# Mutating a nanobody against a DUF4440 domain-containing protein

The target is a DUF4440 domain-containing protein from Pseudomonadota: MSDVSFEAVTREIRRRSDNFASFFRAGDAAGLVADYYVDEPQMSAPDMPLLTSRAAITGLFEELMKGFSACDLTQHDVRVSGERAYELGIAIVTPKDASAPKVDCRYVIVWRKAADGWRVELDFFAFGKLI

The starting binder is a nanobody: EVQLQESGGGLVQAGGSLRLSCAASGRLLSLYAFGWFRQAPGKEREFVAEIIWLMSKTYYADSVKGRFTISRDNAKNTVYLQMNSLKPEDTAVYYCAAKKFWSKRYDYWGQGTQVTVSS

Residues are numbered sequentially along each chain, not by an antibody scheme. All structures and effects on binding here come from computation, not experiment.

The site spans a target loop around D47 and M48, a helical stretch from L60 to G67 followed by F68, the strand residue F127, and D97 in another loop. The binder's CDR1 lies against the first loop and the helix, and CDR2 meets D47 and F127. CDR3 reaches the helix, F68, F127 and D97, while framework residues R72 and N74 also contact target D47.

## L54→W

The L54→W mutant is predicted to bind far worse than the starting design. In CDR2, L54 rests against target F127, but with tryptophan the model finds no reliable binding pose. The double ring may be too bulky for this spot.

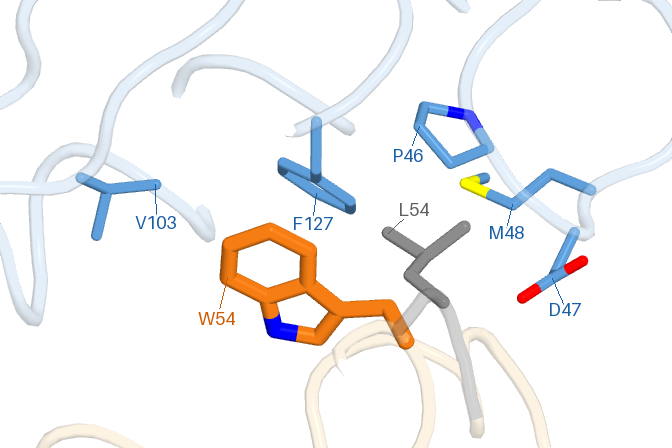
L54→W near target P46, D47, M48, V103 and F127, with the old side chain gray, the new one orange and target residues blue. Dashes in these pictures mark polar contacts in a single prediction; only those that persist from model to model count as bonds in the text.

## L31→Y

With L31→Y, the binder is expected to engage the target much less strongly than the starting design does. L31, in CDR1, makes a nonpolar contact with L60 on the target helix, and the mutant cannot be placed with confidence. Tyrosine's longer, rigid side chain and polar tip may fit poorly there.

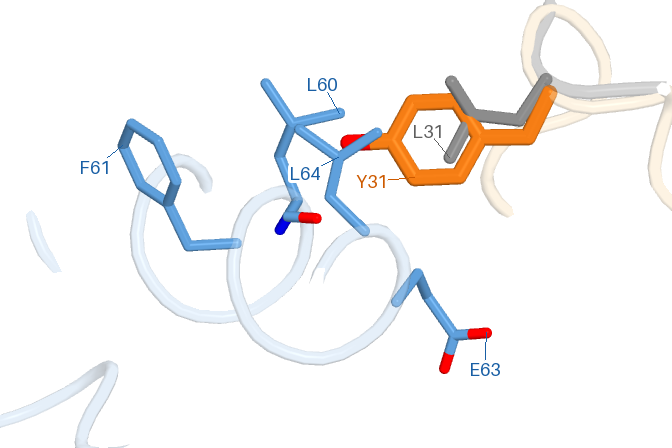
L31→Y laid onto the earlier design's pose, with target L60, F61, E63 and L64.

## W53→N

W53→N makes the binder stickier in the model, and this mutant becomes the best design so far. The CDR2 tryptophan donates a hydrogen bond to the backbone of target D47, whereas asparagine both hydrogen-bonds to D47 and sits snugly against it. A small polar amide plausibly suits this acidic residue better. The gain comes even though binder R72 loses its salt bridge to D47.

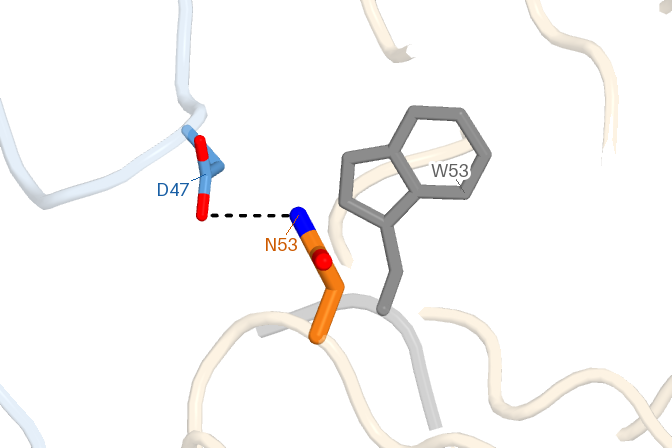
W53→N beside target D47.

## L54→V

Predicted binding strength for L54→V is far lower than for the best design so far. Valine still touches target F127, but the pose shifts. Binder S30 loses its hold on target D47 and M48, and binder N53 no longer nestles against D47, although binder L28 picks up M48. Perhaps the shorter side chain reaches F127 only at the expense of neighboring contacts.

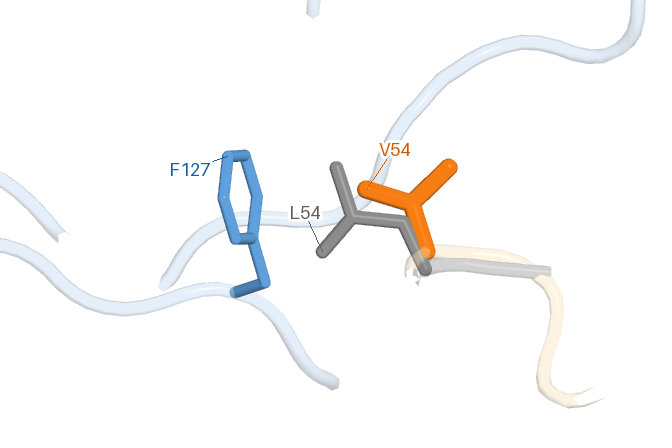
L54→V with target F127, the old binder laid onto the new pose.

## F101→Q

F101→Q comes out far worse in the prediction. This CDR3 phenylalanine lies against both F68 and F127 of the target, forming an aromatic cluster. Glutamine offers a flexible, polar side chain in place of that flat, nonpolar face, which may be why no dependable pose emerges.

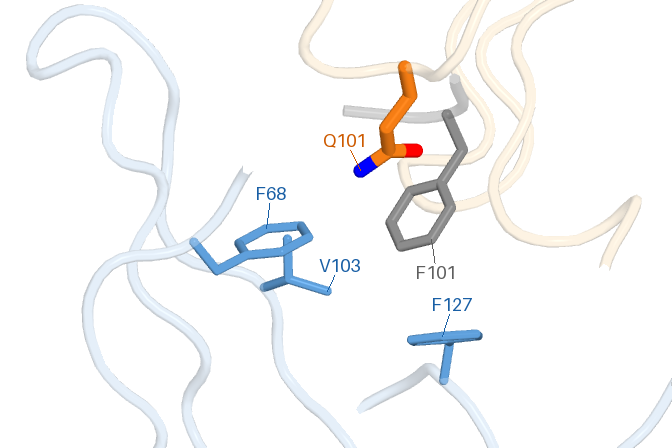
F101→Q among target F68, V103 and F127.

## F101→V

The F101→V mutant is modelled as engaging the target much less strongly than the best design so far, again without a trustworthy pose. Valine keeps the position hydrophobic, but is probably too short to span target F68 and F127 as the ring does.

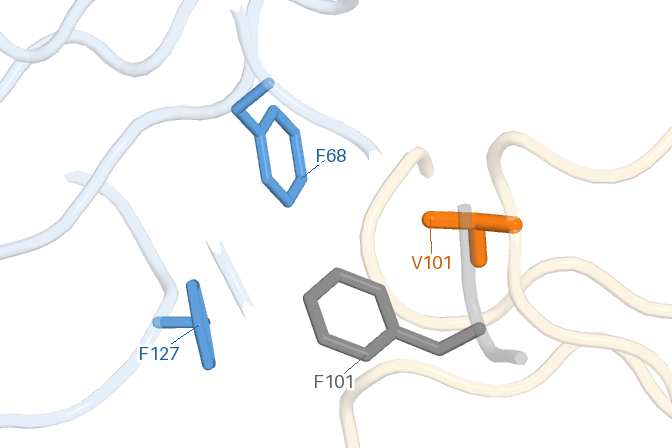
F101→V with target F68 and F127.

## L54→H

L54→H leaves the binder far less sticky in the model. Histidine puts a polar ring where leucine meets target F127, and the complex is no longer confidently predicted. With larger, smaller and more polar replacements all faring badly, the position seems to need leucine's particular shape as well as its greasiness.

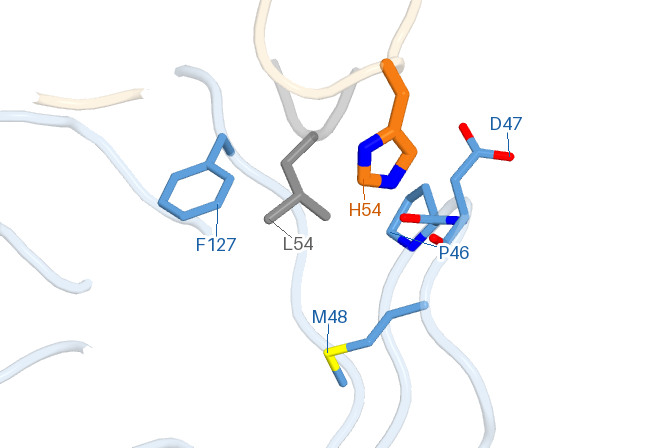
L54→H laid onto the earlier design's pose, with target P46, D47, M48 and F127.

## L28→F + S30→P + L54→A + F101→K

Computed binding strength for this combination falls far below that of the best design so far, and no convincing pose is found. It alters the binder's contacts with target E63 (from L28), D47 and M48 (from S30), F127 (from L54), and F68 and F127 (from F101). Changing L54 and F101 is a likely cause, given their single mutants, but no individual mutation can be blamed.

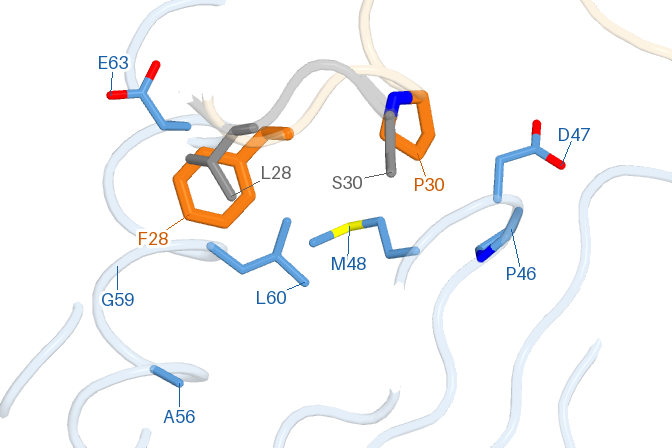
L28→F + S30→P from this mutant, near target D47, M48, G59, L60 and E63.

## F101→L

F101→L is predicted to be far worse than the best design so far. Leucine is closer to phenylalanine in size than valine is, yet it too gives no reliable pose. Target F68 and F127 appear to favor the breadth of an aromatic ring, so hydrophobicity alone is not enough.

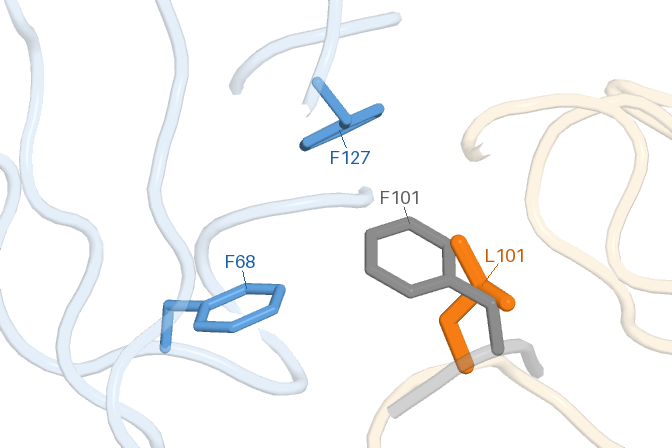
F101→L laid onto the earlier design's pose, with target F68 and F127.

## K104→N

The K104→N mutant is expected to hold the target less strongly than the best design so far. In CDR3, K104 forms a salt bridge with target D97 and a hydrogen bond with target S99. Asparagine, shorter and uncharged, makes no lasting contact, and binder N53 also loses its close fit against target D47. Lysine's reach and charge probably both matter.

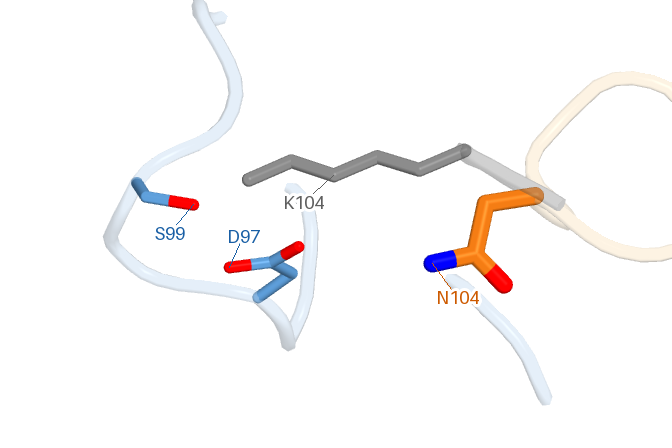
K104→N with target D97 and S99.

## S30→G

S30→G lowers the binder's predicted stickiness. This CDR1 serine hydrogen-bonds to the backbone of target D47 and leans on target M48, while glycine only grazes them. Having no side chain likely leaves too little surface against the target loop, and may also loosen CDR1.

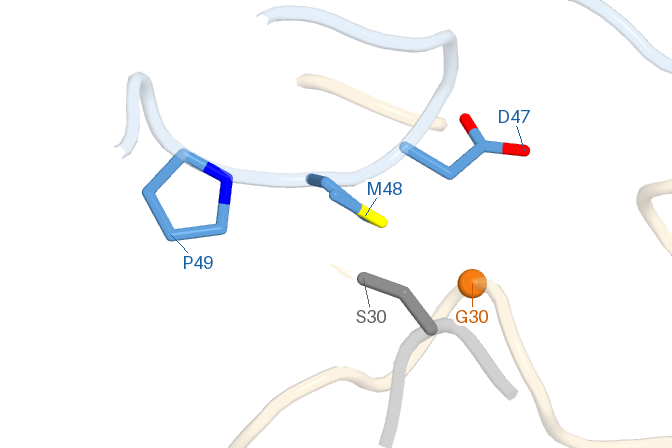
S30→G beside target D47, M48 and P49.

## R27→N + N53→K + W102→I + K104→T

Modelled binding strength for this mutant is far lower than for the best design so far, and its pose is uncertain. The mutations remove the residues that form salt bridges to target E63 (R27) and D97 (K104), and replace N53 beside target D47. They also take away W102, whose broad ring covers target E63, L64, G67 and F68. How the loss divides among them is unknown.

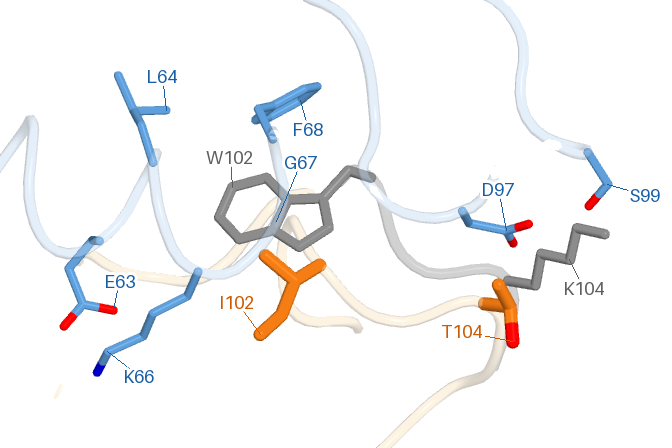
W102→I + K104→T from this mutant, laid onto the earlier design's pose, with target E63, L64, G67, F68, D97 and S99.

## R27→H

R27→H is predicted to be about equivalent to the best design so far, and is not kept. The CDR1 arginine forms a salt bridge with target E63, while histidine makes no persistent contact. That bridge evidently adds little, perhaps because water competes well for both charges.

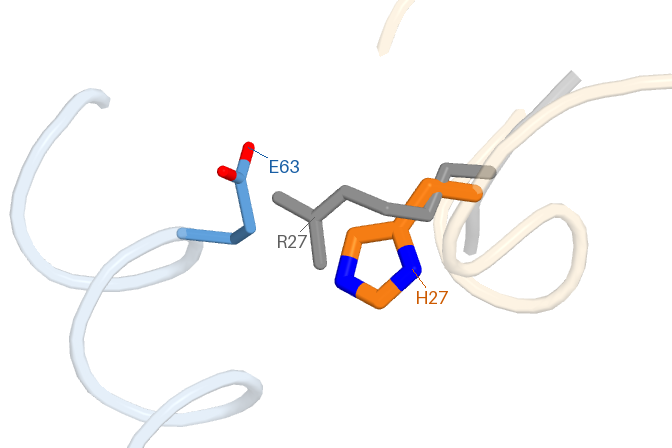
R27→H with target E63.

## S30→Y

The S30→Y mutant is computed to engage the target more strongly and becomes the best design so far, carrying W53→N with it. Tyrosine gives up serine's hydrogen bond to the backbone of target D47 and instead lies against target M48 and P49. Binder N74 also loses its close packing with D47. Taken with the glycine result, this suggests that covering the loop's nonpolar surface is worth more than that hydrogen bond.

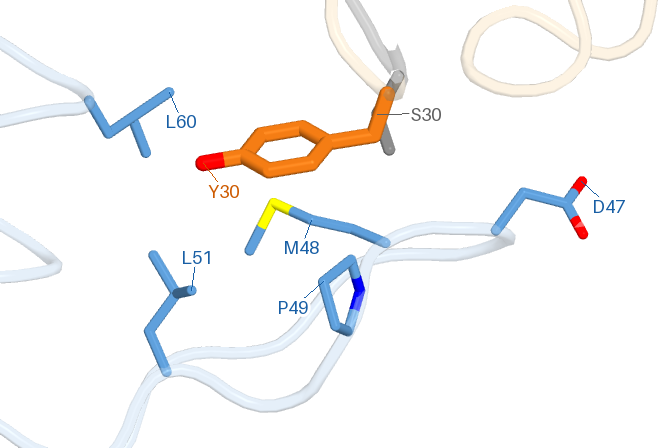
S30→Y near target D47, M48, P49, L51 and L60.

## K100→Y

K100→Y leaves the binder about as sticky as before in the model, and is not kept. In CDR3, lysine's salt bridge to target E63 gives way to a hydrogen bond from tyrosine to the same residue. A neutral donor seems to serve about as well as a positive charge.

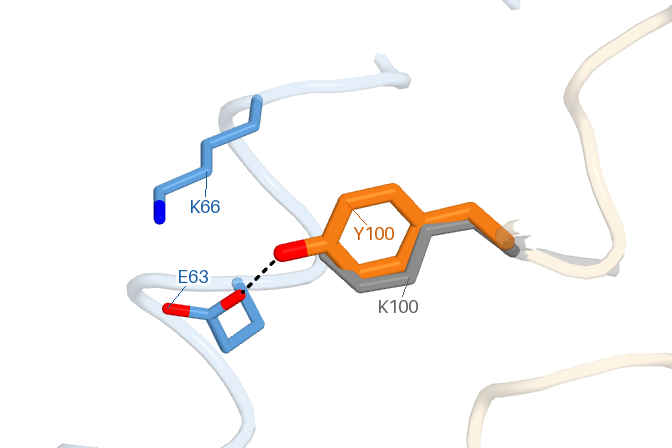
K100→Y with target E63 and K66.

## L28→F + K100→Y + S103→D + R105→E

Predicted binding strength for this combination is higher than for the best design so far, and all its mutations are kept. In CDR1, L28 touches target E63, and F28 extends that contact along the helix to target G59, where the lack of a side chain may leave room for a ring. Y100 again trades the salt bridge to E63 for a hydrogen bond.

Binder positions 103 and 105, in CDR3, make no stable target contact before or after, so contacts cannot explain any effect of their new negative charges. K100→Y changes little on its own, and the others are not tested singly, so the gain belongs to the set.

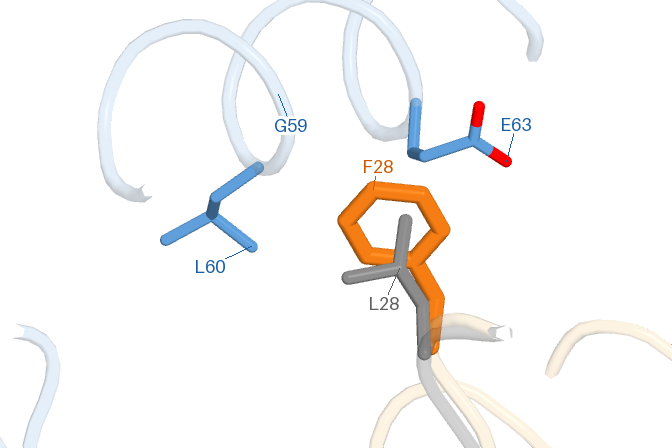
L28→F from this mutant, with target G59, L60 and E63.

## The final design

The best design overall carries L28→F + S30→Y + W53→N + K100→Y + S103→D + R105→E. It is predicted to bind far better than the starting design, with a confidently modelled interface.

Its sequence is: EVQLQESGGGLVQAGGSLRLSCAASGRFLYLYAFGWFRQAPGKEREFVAEIINLMSKTYYADSVKGRFTISRDNAKNTVYLQMNSLKPEDTAVYYCAAKYFWDKEYDYWGQGTQVTVSS

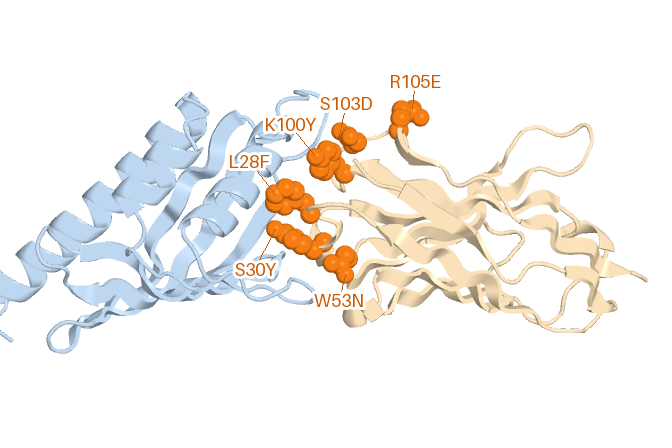
The final complex, with the target pale blue, the binder pale orange and side chains that differ from the start as orange spheres.

## What this target wants from a binder

The predictions favor a closely fitted nonpolar core: binder F101 against target F68 and F127, L54 against F127, and L31 against L60 and E63. Every substitution tried at these positions is heavily penalized, even conservative ones, so they are best left alone. Binder M55 also meets target F127 and W102 covers the end of the helix, though neither is tested by itself.

At the target's D47 loop, the predictions favor a small polar residue at binder position 53, with N74 hydrogen-bonding to D47 as well. Position 30 does best with tyrosine, which in the final design covers target M48, P49 and L60, and glycine is worth avoiding there. Phenylalanine at 28 fits over target G59 and E63, but has support only as part of a combination.

Charge matters unevenly. The predictions favor keeping a long, positive side chain at binder position 104 for target D97 and S99, whereas the salt bridge from either position 27 or position 100 to target E63 can be replaced at little computed cost.